Client: The target is the inhibitor of trypsin and Hageman factor.

Target sequence: MTTCPDGKSSWPELVGVHGEAAAAIIERENLNVKAGVVKEGTLVTTDFRCDRVRVWVDSYGIVSMAPKIG

Starting minibinder: SKKESKKDKKEIKALIKIAKELYKKIKKENGGKEFFKNPKNQRKFAEEIVKLVEENYGKDSVAFEIAEIYLKRVEKKEKKS

Modelled complex:
Amino acid sequence: MTTCPDGKSSWPELVGVHGEAAAAIIERENLNVKAGVVKEGTLVTTDFRCDRVRVWVDSYGIVSMAPKIG
Amino acid sequence: SKKESKKDKKEIKALIKIAKELYKKIKKENGGKEFFKNPKNQRKFAEEIVKLVEENYGKDSVAFEIAEIYLKRVEKKEKKS
């Protein structure tokens, strides 16, 4: 079981926001994570990290699923 | 743990609302989502967010702090394109 430090770990309210804005909001709300914008379909590693939030965006750069720590 | 004041959370919610409302406006005025495929248009959108946030919350606000970081992220991405 993976445990992470306390703090906000999911951002469902950011679906529909431009990805770079979502990343800026995430990093301000949780200073322990780095948020990176990732285009849907991009191959990514399958590991889990407590300090990472992948912000999945559609072809227009709009957040397509709730960002979360992972 | 990190602490966010109730004021900060309120400003962040307002920033999200401003961003979503401006996105809807730009999409309507420019014939859809294609506007956002151009990096210069993404930068202009971020610049407008900074302007609106400054007008509504001032430069000392957490909303303005975030909006400027957002603009910097977009500018960095534009340079790489």

Consultant: Every structure and change in binding discussed here is a computed prediction, not a measurement.

Client: The first mutant has histidine in place of binder Ile12, which touches target Glu29, and serine in place of Arg73. That arginine forms salt bridges with target Glu20 and Glu27, meets Ala23 and Ala24, and hydrogen-bonds to the Ala35 backbone. Say what this does to the interaction.

Consultant: It greatly loosens the predicted interaction, so the start remains the running best. His12 meets target Ile25 and Arg28 and hydrogen-bonds to Glu29, but Ser73 keeps only a hydrogen bond to target Glu20. Serine probably lacks the necessary reach and charge, though either substitution could hurt.

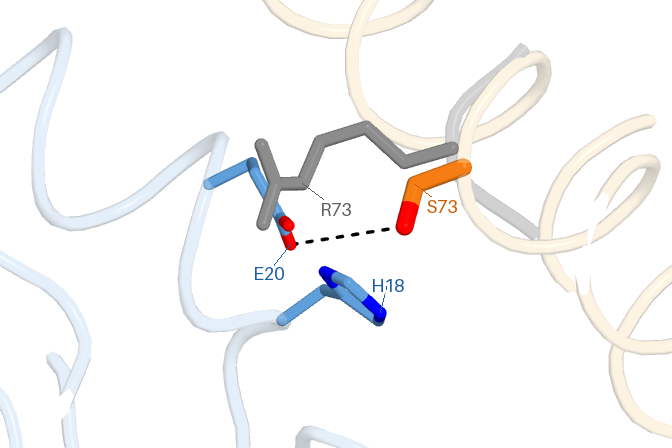
Serine in place of Arg73, overlaid near target His18 and Glu20, with the old side chain gray, the new orange and target residues blue. In every panel, a dashed line is a polar contact in that particular model; only those that persist from model to model count as bonds in the text.

Client: Binder Ile66 lies against target Ala24, Ile25 and Arg28, and Ile69 against Ala24. What happens to affinity with threonine in place of Ile66 and lysine in place of Ile69?

Consultant: Predicted affinity holds steady, and neither is kept. Thr66 still meets target Ala24 and Ile25, while Lys69 grazes Ala24. Threonine's branched shape may preserve enough of the packing.

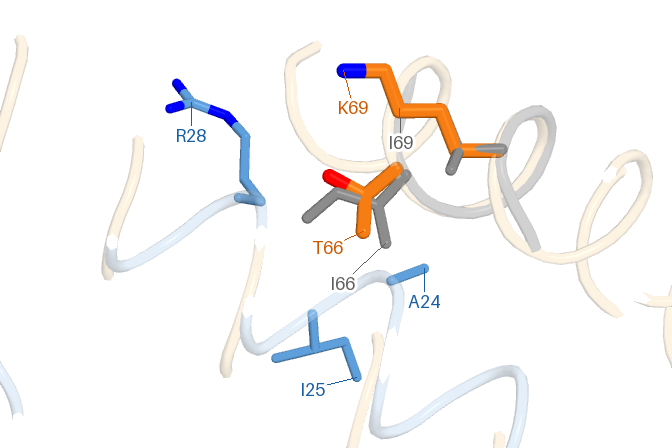
Threonine and lysine in place of Ile66 and Ile69, beside target Ala24, Ile25 and Arg28.

Client: Binder Tyr70 hydrogen-bonds to target His18 and rests against His18, Glu20 and Ala21. What are phenylalanine in place of Tyr70 and leucine in place of the salt-bridging Arg73 likely to do to binding?

Consultant: Likely diminish it sharply. Phe70 keeps the ring contacts without the hydrogen bond, and Leu73 touches only target Glu20. Losing the positive charge beside two glutamates seems the likelier cause, but the effects aren't separated.

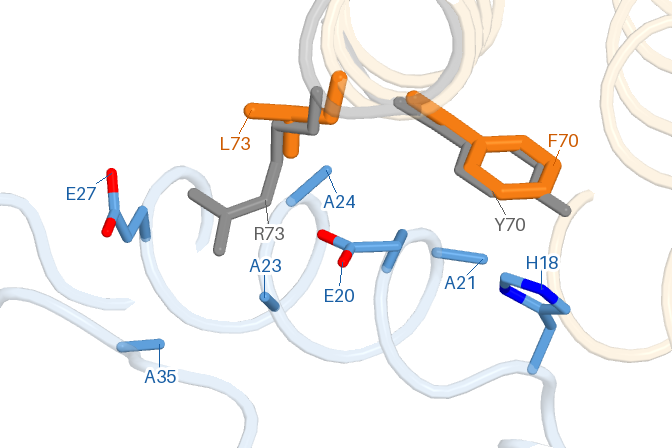
Phenylalanine and leucine in place of Tyr70 and Arg73, near target His18, Glu20 and Glu27.

Client: Binder Lys33 leans on target Tyr60, and Glu34 hydrogen-bonds to it. Do tyrosine in place of Lys33 and methionine in place of Glu34 bring stronger binding than the running best?

Consultant: No, predicted binding is about equal. Tyr33 still meets target Tyr60, while Met34 finds no lasting partner, suggesting that hydrogen bond is dispensable.

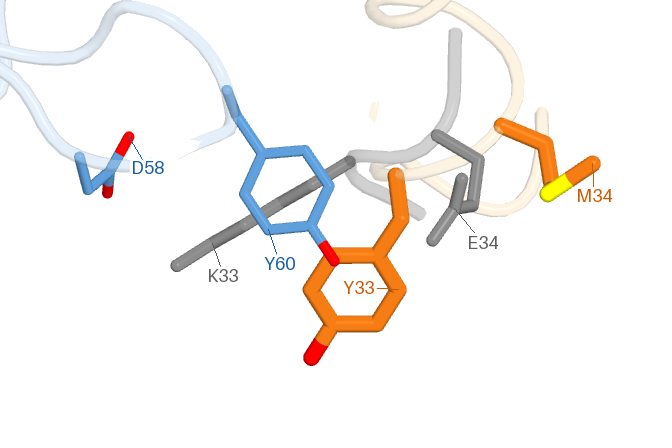
Tyrosine and methionine in place of Lys33 and Glu34, near target Asp58 and Tyr60.

Client: Take arginine in place of Lys33, beside target Tyr60, and glutamine in place of Glu65, which pairs with target Arg28. Say what they do to the interaction.

Consultant: Nothing notable; the modelled interaction holds. Arg33 adds a salt bridge to target Asp58, while Gln65 gives up the one to Arg28. These may cancel, or both may matter little.

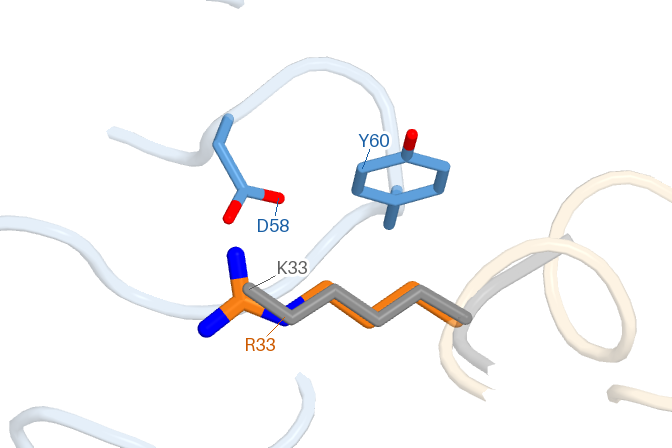
Arginine in place of Lys33, with target Asp58 and Tyr60.

Client: What happens to affinity with glutamine in place of Leu15, which touches target Ile25, and aspartate in place of Glu34, the partner of target Tyr60?

Consultant: Predicted affinity falls steeply. Both new side chains only brush those partners. Since Glu34 has already been replaced without evident cost, I suspect the lost hydrophobic contact at Leu15.

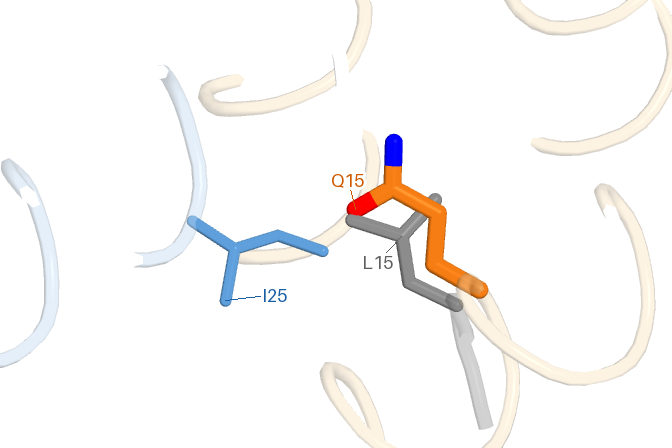
Glutamine in place of Leu15, beside target Ile25.

Client: Neither Lys2 nor Glu55 of the binder consistently touches the target. What are glycine in place of Lys2 and lysine in place of Glu55 likely to do to binding?

Consultant: Likely nothing. The new residues don't engage the target either, which probably explains the unchanged prediction.

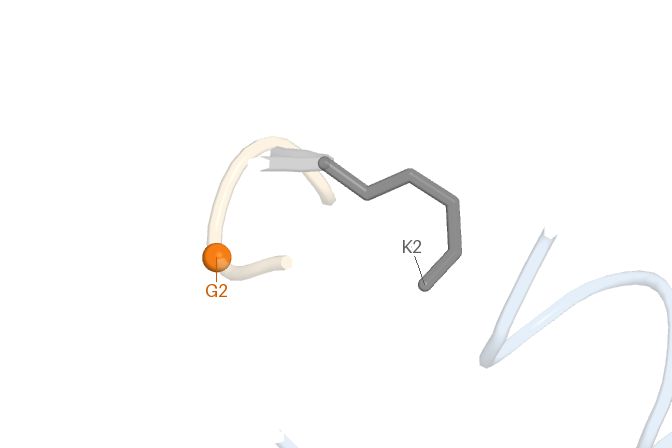
Glycine in place of Lys2, overlaid, with no target residue close enough to draw.

Client: Binder Glu4 sits near the similarly charged target Glu29. Does lysine in place of Glu4, with aspartate in place of Glu34 by target Tyr60, bring stronger binding?

Consultant: No, predicted binding matches the running best. Lys4 finds no stable partner, Asp34 skims target Tyr60, and binder Tyr70 loses its hydrogen bond. Removing the repulsion apparently gains little. Asp34 looks tolerable, strengthening the suspicion about Leu15.

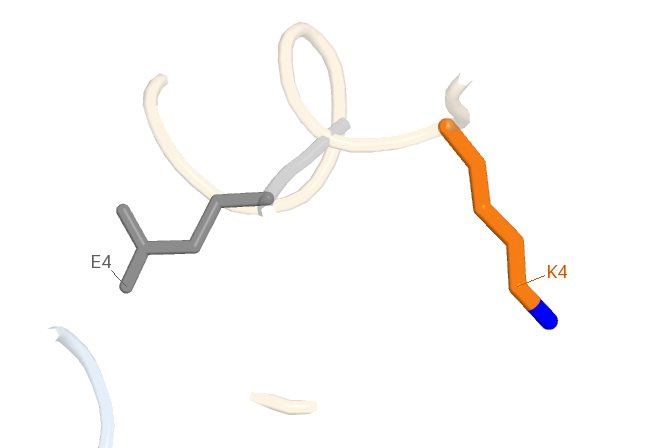
Lysine in place of Glu4, overlaid, with no target residue within drawing range.

Client: Now pair aspartate in place of Glu34, by target Tyr60, with lysine in place of Tyr70, whose ring covers target His18, Glu20 and Ala21. Say what that does to the interaction.

Consultant: It loosens the predicted interaction severely. The binder can't be placed reliably, so there are no new contacts to interpret. With Asp34 tolerated before, the likely problem is exchanging a broad aromatic ring for a flexible, charged chain.

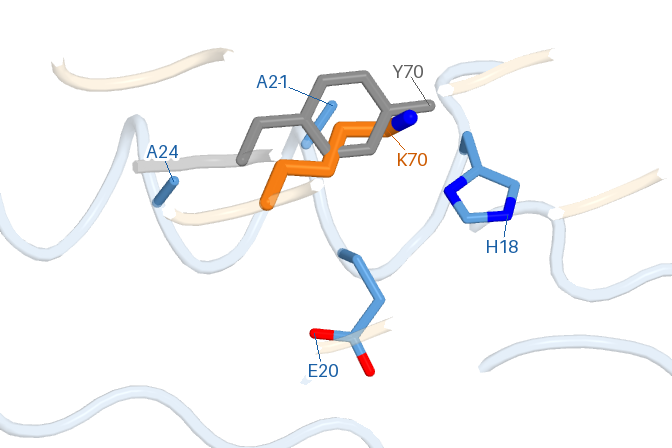
Lysine in place of Tyr70, with target His18, Glu20, Ala21 and Ala24.

Client: What happens to affinity with leucine in place of the unengaged Lys2 and glutamate in place of Leu15, the neighbour of target Ile25?

Consultant: Computed affinity drops a long way. Leu2 stays unengaged, and Glu15 hardly reaches target Ile25. Both polar replacements for Leu15 accompany large losses, suggesting this spot needs a hydrophobic side chain.

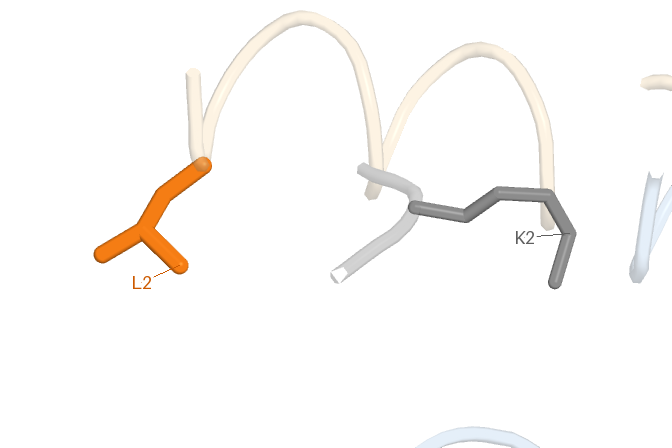
Leucine in place of Lys2, overlaid, with no target residue near enough to show.

Client: Binder Lys33 contacts target Tyr60, while Gln42 grazes target His18 and Tyr60. What are proline in place of Lys33 and arginine in place of Gln42 likely to do to binding?

Consultant: Enhance it, the prediction says, and both carry forward into the running best. Pro33 rests on target Tyr60, and Arg42 lightly brushes target Ser59, Tyr60 and Gly61. Binder Tyr70 loses its hydrogen bond. These contacts don't explain the gain.

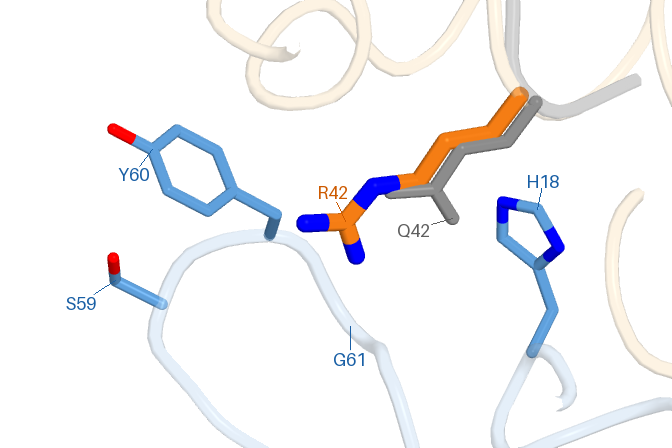
Arginine in place of Gln42, near target His18, Ser59, Tyr60 and Gly61.

Client: Do asparagine in place of Ile12, against target Glu29, and glutamine in place of Glu65, salt-bridged to target Arg28, bring stronger binding than the new running best?

Consultant: No, predicted binding weakens greatly, although both new residues hydrogen-bond to those same partners. Gln65 is tolerated in an earlier mutant, so Asn12 is the likelier cause. A hydrogen bond may not repay the loss of isoleucine's nonpolar bulk.

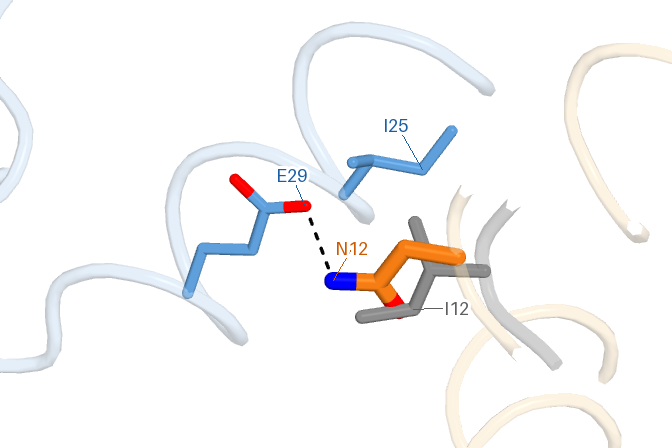
Asparagine in place of Ile12, beside target Ile25 and Glu29.

Client: Binder Ile16 nestles against target Leu14 and Ile25, and Ile66 against target Ala24, Ile25 and Arg28. Say what alanine in place of Ile16 and arginine in place of Ile66 do to the interaction.

Consultant: They loosen it drastically in the prediction, leaving no dependable bound arrangement. Alanine may leave a hydrophobic gap, and arginine may crowd the patch or repel target Arg28. Either could be responsible.

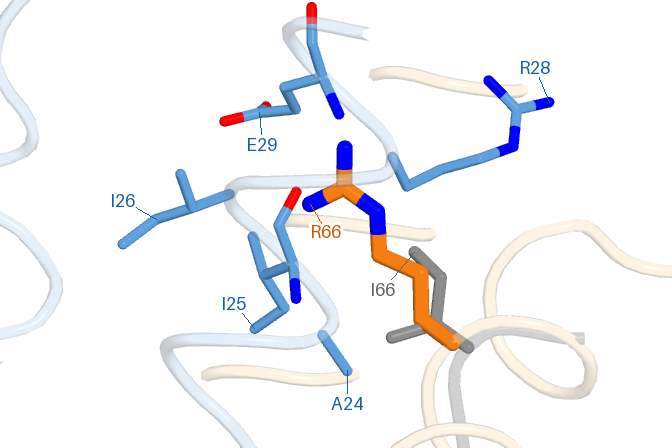
Arginine in place of Ile66, laid onto the earlier design's pose near target Ala24, Ile25 and Arg28.

Client: What happens to affinity with lysine in place of Phe36, which touches target His18, and asparagine in place of Arg73, which bridges target Glu20 and Glu27?

Consultant: Expected affinity falls heavily. Lys36 meets target His18 and Tyr60, but Asn73 scarcely reaches Glu20. Every mutant lacking Arg73 fares much worse, which points to its charge and length, although each carries another substitution.

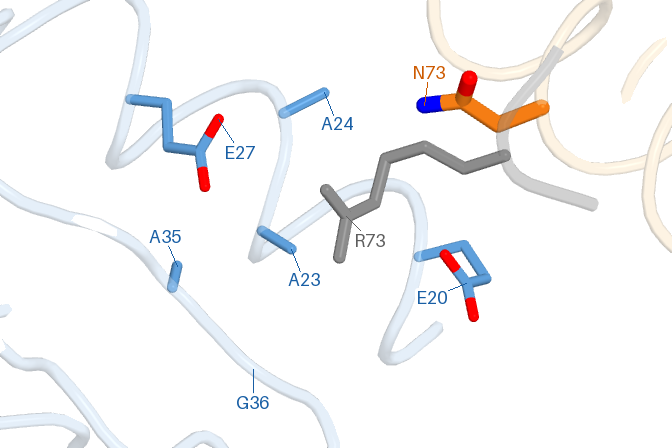
Asparagine in place of Arg73, near target Glu20, Glu27 and Ala35.

Client: Binder Lys20 hydrogen-bonds to the backbone of target Glu13 and Val15 and lies along Val17. What are glutamate in place of Lys20 and valine in place of Glu65, the partner of target Arg28, likely to do to binding?

Consultant: Likely diminish it. Neither new residue holds a target contact in the model. Glutamate can't donate hydrogen bonds to backbone carbonyls as lysine does, which may explain the loss, though Val65 could contribute.

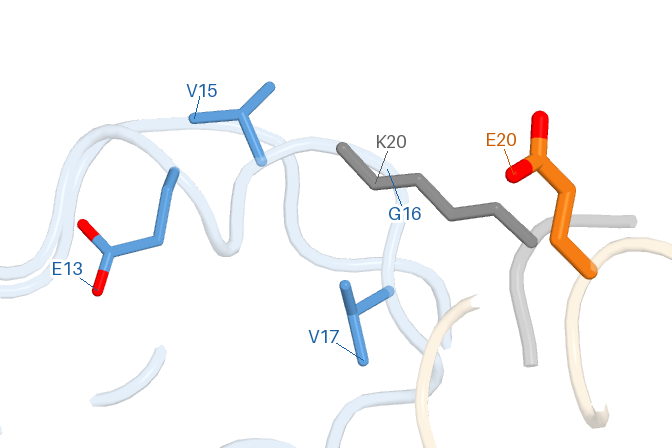
Glutamate in place of Lys20, beside target Glu13, Val15 and Val17.

Client: In the running best, Pro33 rests on target Tyr60 and Glu34 only grazes it. Do serine in place of Pro33 and aspartate in place of Glu34 bring stronger binding?

Consultant: No, predicted binding stays level, and neither is kept. The contacts are much the same. Proline thus seems unnecessary, hinting that Arg42 matters more in the earlier gain.

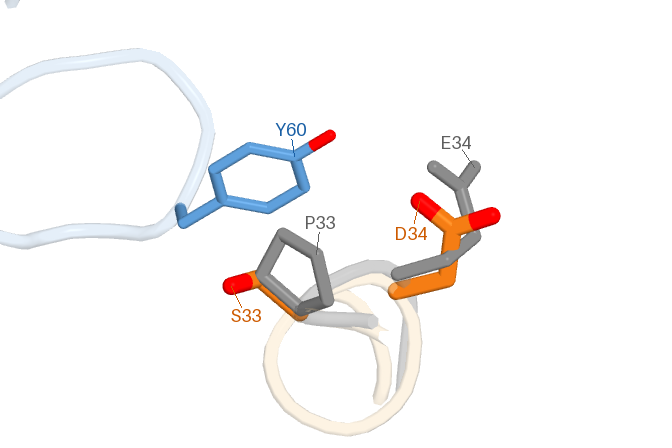
Serine and aspartate in place of Pro33 and Glu34, beside target Tyr60.

Client: Binder Glu4, in a loop, and Ala19, in the first helix, currently make no lasting target contact. What happens to affinity with leucine in place of each?

Consultant: Predicted affinity rises, and both are kept. Leu4 lies against target Arg28 and Glu29, and Leu19 reaches target Val17 and Ala21. Binder Lys2 gains a backbone hydrogen bond to target Arg28, and Tyr70 regains its bond to target His18, while binder Asp8 loses its salt bridge. Added nonpolar packing probably helps, though neither leucine can be credited alone.

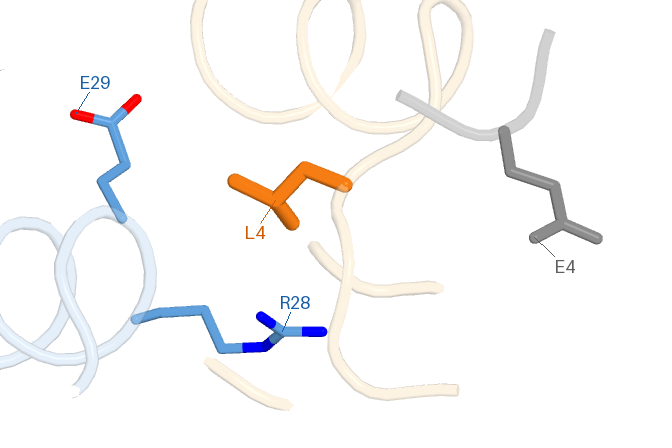
Leucine in place of Glu4, overlaid near target Arg28 and Glu29.

Client: Which design is best overall?

Consultant: The one carrying Leu4, Leu19, Pro33 and Arg42, which is predicted to bind far better than the start, with a confidently modelled interface.

Its sequence: SKKLSKKDKKEIKALIKILKELYKKIKKENGGPEFFKNPKNRRKFAEEIVKLVEENYGKDSVAFEIAEIYLKRVEKKEKKS

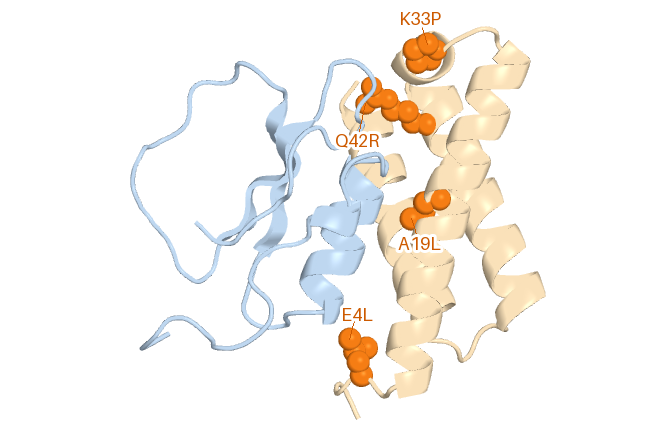
The final complex, with the target pale blue, the binder pale orange and side chains that differ from the start as orange spheres.

Client: So what does this target want from a binder?

Consultant: The predictions favor hydrophobic side chains at binder positions 12, 15 and 16, around target Leu14, Ile25 and Glu29, with leucines at 4 and 19 extending the coverage. They favor a compact, branched residue at 66, an aromatic ring at 70 against target His18 and Ala21, and arginine at 73 spanning target Glu20 and Glu27. Binder Lys20 suits the target's backbone carbonyls, and Arg42 meets target His18 and the Tyr60 backbone in the final model.

Binder positions 33, 34 and 69 look permissive. The predictions argue against polar residues at 12 or 15, lysine at 70, glutamate at 20, any loss of Arg73, and shrinking Ile16 while putting arginine at 66. Because the substitutions come in pairs, each single-position preference remains an inference.